# Side-chain substitutions in a minibinder against a Knr4/Smi1-like protein

A site that mixes charged groups with exposed aromatic rings poses a chemical problem: a binder must cover the nonpolar surface while offering new partners to polar groups that lose their water. The target here, a bacterial Knr4/Smi1-like domain-containing protein, presented such a site, built largely from loops. All structures and outcomes below were computed predictions, and binding was never measured.

Target sequence: MLEFHDCEKNISEQEIREVENKLGVFFPADFKAHYLKWNGGTPNKPIFENPNIDYDYIEIRDFIAVKYVRDFGDDPDFTLEGRAVNEWGKMEVPPDLIPYAFDWGGNYICLQKNSGRIYYYVRDVWSDNISTEANFAKNTILIADSFTEFLSYLHTDPEE

Starting binder: SMRIFVLDVRPRFVPGLLRYLRRQGVAYDFDPDRGIVTVYDPPEHVRKALYSNDYDGVFKILSD

A model of the two together, with the target as the first chain:
């Protein structure tokens, strides 16, 4: 059974609505239902592998928590909503993507605002000789059509 | 010259970090009593990942 360990303090539907208002988004129902139960944390099935895409597996480090990030003194810069605003303001993440998890390489797993599709955004291959938009397109990979589908591709570490 | 990173790793992240290092082909030692991971001569993309994880509070780089 998929479980998340070391989650932050549980959040309410009102607290999720405050994040939606801050980001100017409407989260899919499955994404909200997940965060109401598991705010951040580390999945017990940390390996993402979608057999229907031509991409290697992704090792999930952790999910980014909403509002409460106790290990960082609740510094808003380390919350899901604070990171999104900062990354967009710096033009370091595509503006239609909301990072909600990290892999071990420091790349993002993101929810796309309008579609609810899941993208992997590779951060360490930036090319200074092309536009920001071209870099975003080059470094963004569709990995699942919904958050529920994304979760369905998680499995245990083969070395366990 | 050989670069060595010494990491003070939060216990919940140790299994995942060691798996990542193995899959990247990077040599390491782990002291379970102290939570210290020593990483030997990591390539540039792994070094960038170590700095990113340090920034995120996953572990603290004690020396590099």
């Amino acid at each position: 059974m998929l479980e998340f360990h070391d989650c932050e303090k549980n959040i309410s539907e009102q607290e999720i609505r405050e994040v939606e208002n801050k980001l100017g988004v409407f989260f899919p129902a499955d994404f909200k239902a997940h965060y109401l139960k598991w705010n951040g944390g580390t999945p017990n099935k940390p390996i993402f592998e979608n057999p229907n895409i031509d991409y290697d597996y992704i090792e999930i480090r952790d999910f980014i928590a909403v509002k409460y990030v106790r290990d960082f003194g609740d510094d808003p810069d380390f919350t899901l909503e604070g990171r999104a605003v900062n990354e967009w303001g710096k033009m370091e993440v595509p503006p239609d993507l909301i990072p909600y998890a990290f892999d071990w390489g420091g790349n993002y797993i993101c929810l796309q605002k309008n579609s609810g599709r899941i993208y992997y955004y590779v951060r360490d291959v930036w090319s200074d000789n092309i536009s920001t938009e071209a870099n975003f397109a080059k470094n963004t990979i569709l990995i699942a059509d919904s958050f529920t589908e994304f979760l369905s591709y998680l499995h245990t570490d083969p070395e366990e | 010259s050989m670069r060595i990173f010494v990491l003070d790793v939060r216990p919940r992240f140790v299994p995942g970090l060691l798996r990542y290092l193995r899959r990247q082909g990077v040599a390491y030692d782990f002291d379970p009593d102290r939570g210290i991971v020593t990483v030997y001569d990591p390539p540039e993309h792994v070094r960038k990942a170590l700095y990113s994880n340090d920034y995120d509070g996953v572990f603290k780089i004690l020396s590099d």

The 64-residue binder faced the target with two helices and their adjoining loops. It served as the first lead, and each trial was made on the current lead and compared with it.

## Trial 1: D56Y

Predicted binding was weaker with D56Y, in the second helix. The binder's Asp56 had formed salt bridges with target Arg61 and Arg83. Tyrosine lay against target Phe72, Phe78 and Phe102 and hydrogen-bonded to Arg83, but the added aromatic contact apparently did not repay the loss of charge pairing.

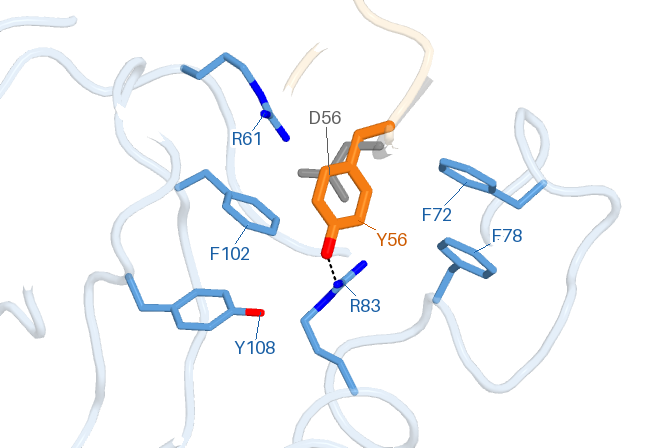
D56Y beside target Arg61, Phe78 and Arg83, with the old side chain in gray, the new one in orange and target residues in blue. Throughout, dashed lines are the polar contacts of just the one model drawn; the description keeps to bonds found in a majority of the models.

## Trial 2: F13Y, R22Y, Y55Q and D56L

The combination of F13Y, R22Y, Y55Q and D56L came out behind in the prediction. In the first helix, Tyr13 added a hydrogen bond to target Asp62, while Tyr22 gave up a salt bridge to target Glu159. In the second, Gln55 left target Phe78 to bond with Arg123, and Leu56 lost the aspartate's salt bridges. The lost charge pairs offered a plausible cause, although no substitution was isolated.

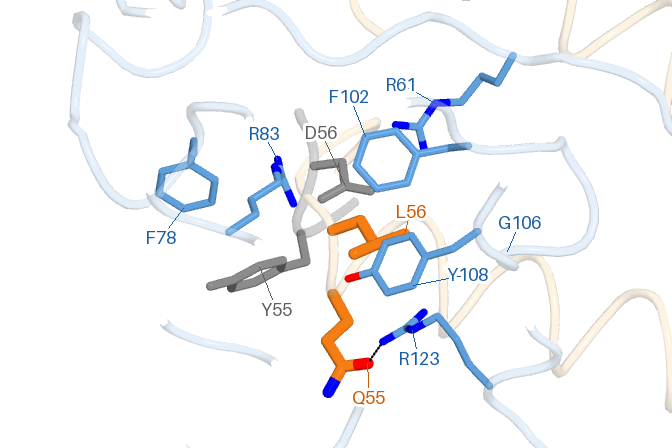
D56L and Y55Q near target Arg61, Phe78, Arg83 and Arg123.

## Trial 3: N53R

N53R, in the second helix, was predicted to be harmful. The binder's Asn53 had hydrogen-bonded to target Arg61 and the backbone of Trp104. Arginine instead reached target Asp75 and Phe78, the binder shifted, and its Asp56 lost its salt bridges. A long cation probably could not be accommodated where asparagine had sat beside the target's arginine.

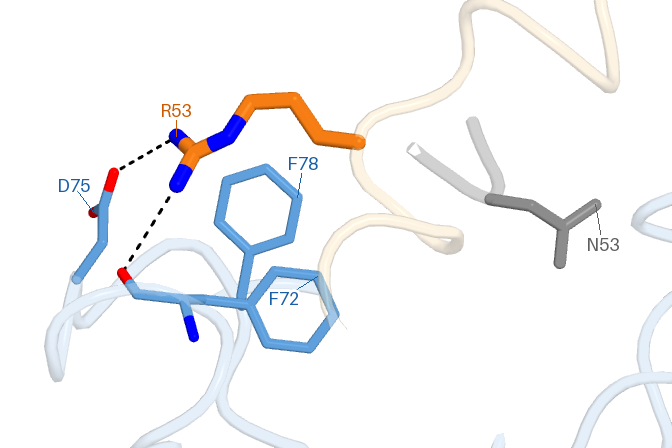
N53R near target Phe72, Asp75 and Phe78, with the old binder laid onto the new pose.

## Trial 4: V58L

Predicted affinity was far lower after V58L. The binder's Val58, in the loop after the second helix, had rested against target Arg61 and Trp104. The variant could not be placed reliably on the target, so crowding by the longer leucine remained a conjecture.

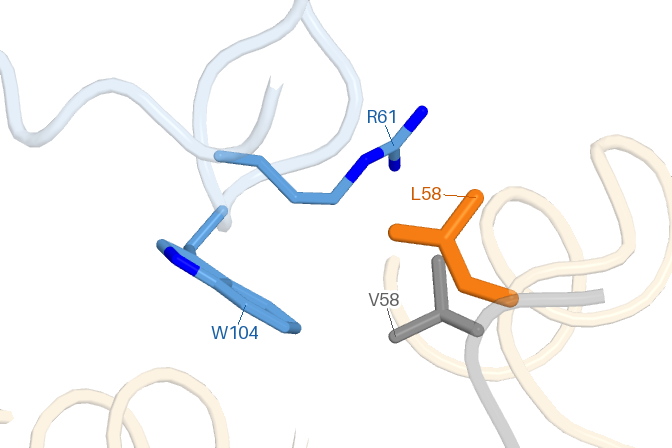
V58L with target Arg61 and Trp104.

## Trial 5: R19I, Y20V, K48Y and N53L

Together, R19I, Y20V, K48Y and N53L made predicted binding much weaker. In the lead, binder Arg19 had paired with target Glu59, Asp157 and Glu160, binder Tyr20 had covered target Trp104 and Gly105, and binder Lys48 had only grazed target Asp124. No dependable arrangement emerged for the variant. Removing the arginine's charge and the polar side chain at binder position 53 may both have contributed.

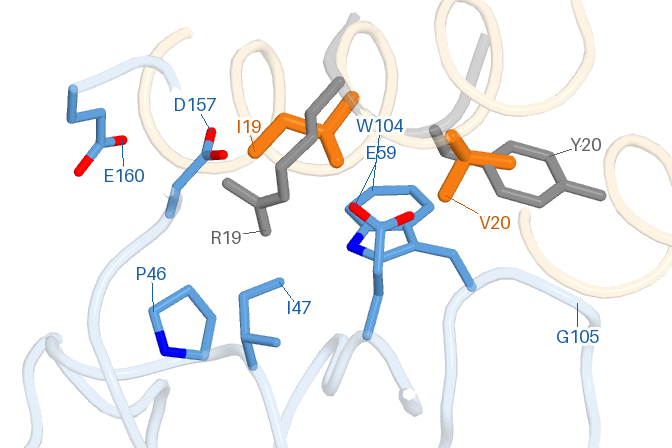
R19I and Y20V laid onto the earlier pose, near target Glu59, Trp104 and Asp157.

## Trial 6: N53H

N53H came out ahead in the prediction and was carried forward. Histidine preserved the hydrogen bonds to target Arg61 and the Trp104 backbone, and added packing against Arg61. Its compact polar ring seemed to do the work of asparagine while offering more surface, without the displacement seen with arginine.

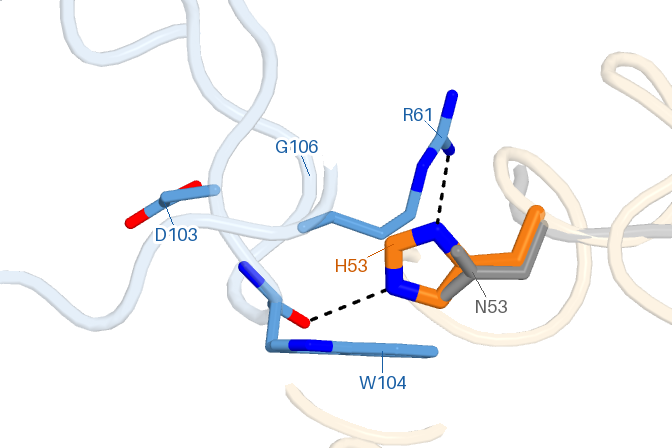
N53H beside target Arg61 and Trp104.

## Trial 7: S52N

With S52N, in the second helix, predicted affinity was higher, and this variant became the current lead. Serine had scarcely reached target Gly106 and Arg123. Asparagine packed against both and hydrogen-bonded to the Gly106 backbone and to target Asp124, suggesting that its longer amide spanned a gap. Elsewhere, binder Arg12 gained bonds to target Asp6 and Thr42, and binder Asp56 a salt bridge to target Arg123.

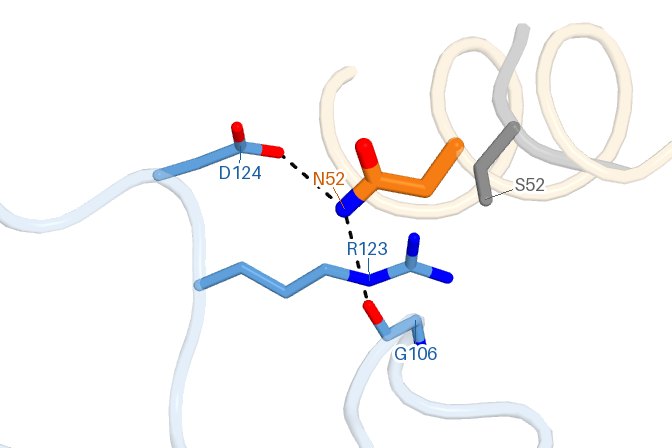
S52N with target Gly106, Arg123 and Asp124.

## Trial 8: Y20H

The first-helix substitution Y20H was predicted to be very harmful. Tyrosine had lain against target Trp104 and Gly105, whereas histidine hydrogen-bonded to target Glu59 and the Trp104 backbone. These local contacts did not explain the result. Farther away, binder Arg10 lost its salt bridge to target Asp71, and binder Arg12 its bonds to target Asp6 and Thr42.

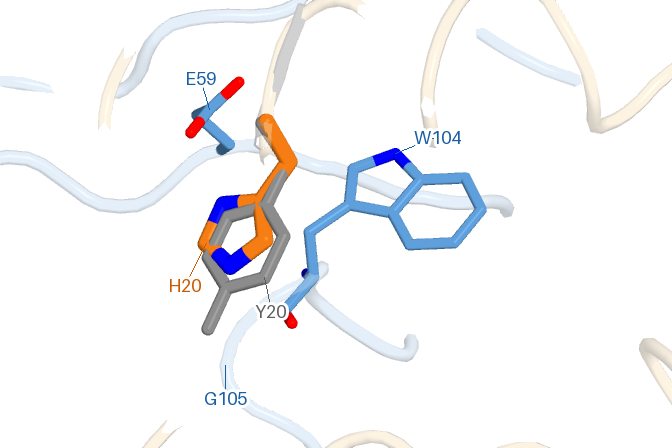
Y20H beside target Glu59, Trp104 and Gly105.

## Trial 9: V14A

V14A lowered predicted affinity. Neither valine nor alanine at this first-helix position kept any lasting contact with the target, so the effect was presumably indirect. A smaller side chain may have altered the helix's packing, since binder Arg12 lost its bonds to target Asp6 and Thr42.

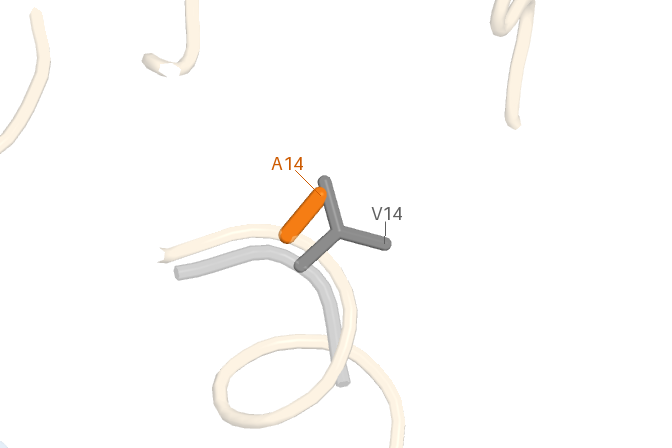
V14A, with no target residue close enough to be drawn.

## Trial 10: R10H

The R10H variant fell behind the current lead in the prediction. From the loop before the first helix, binder Arg10 had held target Asp71 through packing, a salt bridge and a hydrogen bond to its backbone. Histidine, shorter and mostly uncharged, only brushed that aspartate here, which probably accounted for the cost.

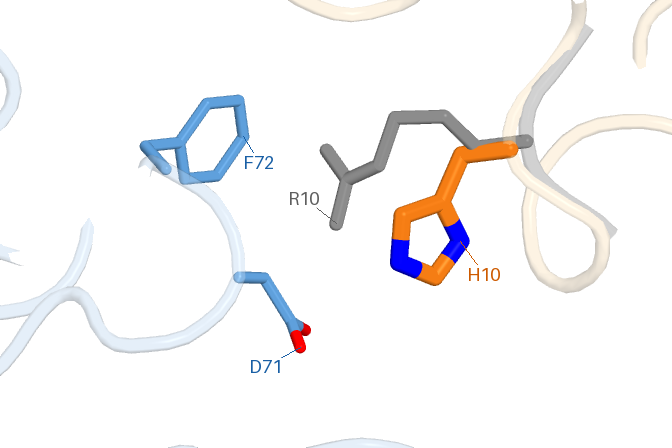
R10H near target Asp71 and Phe72.

## Trial 11: R10K, F13H, R19V and N52H

Predicted binding was far weaker with R10K, F13H, R19V and N52H. Binder Lys10 kept only the salt bridge to target Asp71, and binder His13 touched target Trp104 but no longer Arg61 or Asp62. Binder Val19 lost the salt bridge to target Glu59, and binder His52 the hydrogen bonds to target Gly106 and Asp124. With contacts thinned at every changed position, none could be singled out.

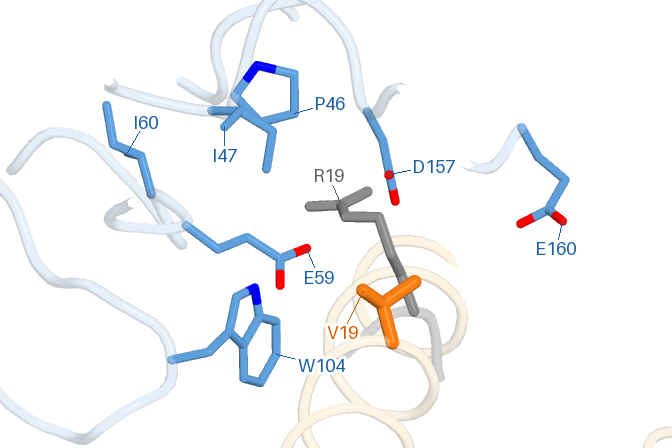
R19V among target Pro46, Glu59, Asp157 and Glu160.

## Trial 12: D56P

D56P came out far behind in the prediction. The aspartate had paired with target Arg61, Arg83 and Arg123, whereas proline had no stable contact. Proline also lacks a backbone amide hydrogen and may have distorted the second helix. As with tyrosine and leucine, the result was consistent with a preference for negative charge here.

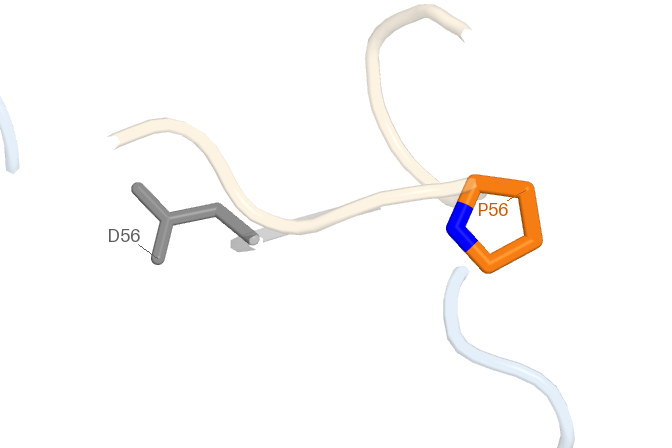
D56P, with the old binder laid onto the new pose and no target residue close enough to be drawn.

## Trial 13: Y20A

Y20A was predicted to be harmless, with affinity about unchanged, and was not carried forward. Alanine still touched target Trp104, though no longer Gly105. The tyrosine ring therefore appeared dispensable, and its absence alone was unlikely to explain the earlier histidine result.

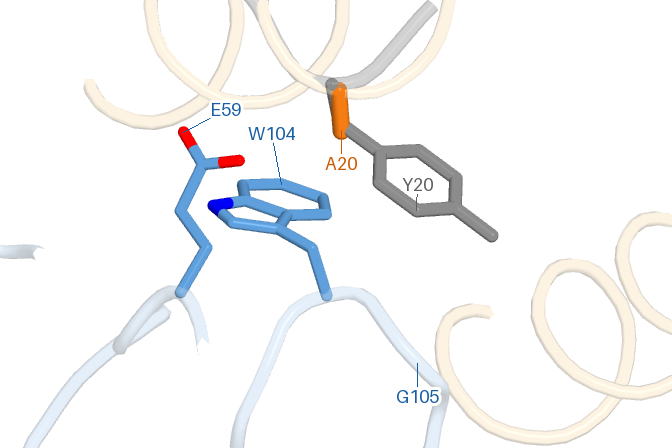
Y20A beside target Glu59, Trp104 and Gly105.

## Trial 14: R23M

Predicted affinity was lower with R23M, in the first helix. Methionine retained the arginine's packing against target Tyr57 and Glu59 but could not form its salt bridges to Glu59 and Asp157. This acidic patch thus seemed to reward charge as well as a long side chain.

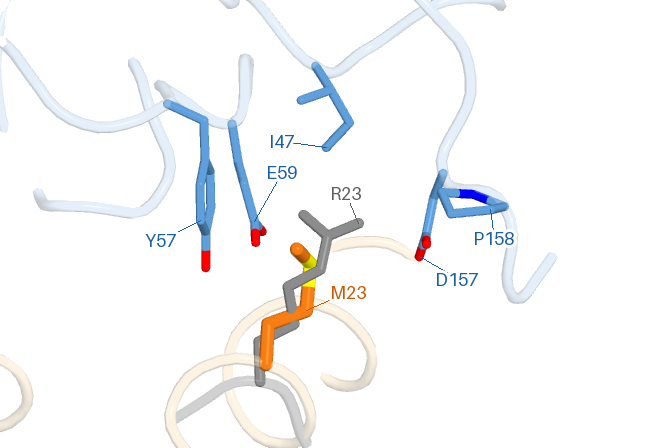
R23M near target Tyr57, Glu59 and Asp157.

## Trial 15: F13M, L17M, A49S and N52Y

The set F13M, L17M, A49S and N52Y was predicted to be strongly harmful. Binder Met17 and Ser49 maintained contact with target Trp104 and Gly105, respectively. Binder Met13, however, lost target Arg61 and Asp62, and binder Tyr52 lost the asparagine's hydrogen bonds. These losses echoed trial 11, although their separate costs were again unresolved.

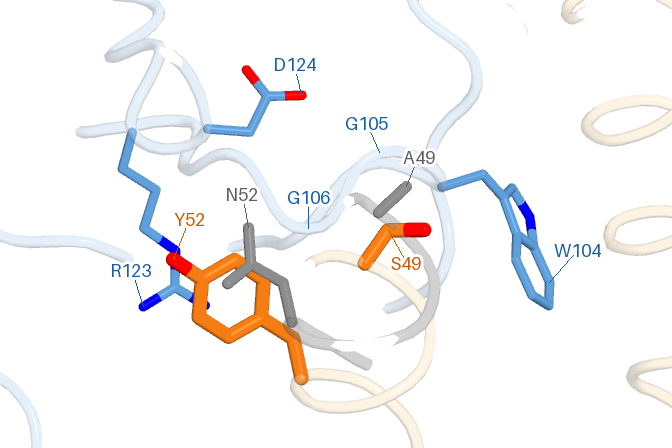
N52Y and A49S near target Gly105, Gly106, Arg123 and Asp124.

## Trial 16: R10H, Y20H, A27D and D54E

Predicted binding was stronger with R10H, Y20H, A27D and D54E, and all four were kept. Binder His10 now packed against target Asp71 and hydrogen-bonded to its backbone, binder His20 repeated its contacts from trial 8, and binder Phe13 gained contact with target Phe72. The binder's Asp27, in a loop, and Glu54, in the second helix, had no persistent target partner. Each histidine alone had been predicted to be harmful, so their effects evidently depended on context, but the contacts did not establish why.

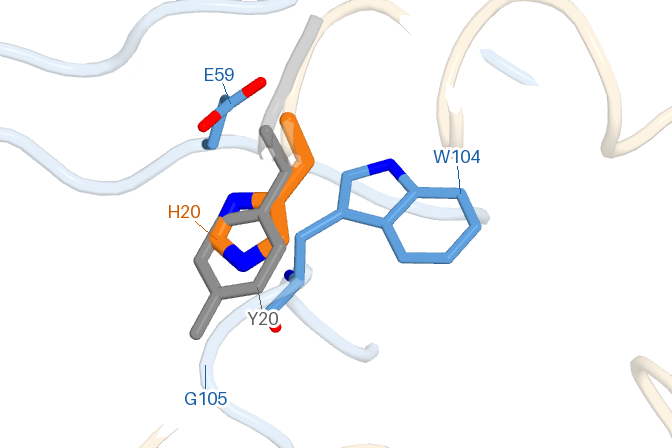
Y20H with target Glu59, Trp104 and Gly105.

## The resulting design

The best design came from trial 16. It carried R10H, Y20H, A27D, S52N, N53H and D54E, and had a confidently modelled interface and far stronger predicted binding than the starting binder.

Final sequence: SMRIFVLDVHPRFVPGLLRHLRRQGVDYDFDPDRGIVTVYDPPEHVRKALYNHEYDGVFKILSD

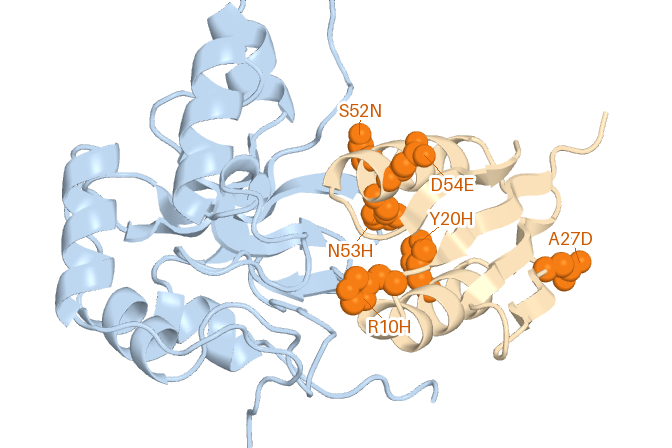
The final complex, with the target in pale blue, the binder in pale orange and side chains that differ from the start as orange spheres.

## What the target asked of a binder

The predictions favored complementary charge in two regions: binder Asp56 against target Arg61, Arg83 and Arg123, and binder Arg23, probably with Arg19, against target Glu59 and Asp157. Between them, binder Phe13, Leu17 and Val58 provided nonpolar contact with target Trp104, although only the valine was tested alone. The individually supported gains came from modestly sized polar side chains, binder Asn52 and His53, which hydrogen-bonded to the backbone of the target loop running from Trp104 to Gly106.

The predictions disfavored removing the charge at binder position 23 or 56, placing arginine at 53, enlarging Val58 to leucine and trimming Val14 to alanine. Binder position 20 did not require an aromatic ring, and histidines at 10 and 20 were favored only when introduced together with Asp27 and Glu54.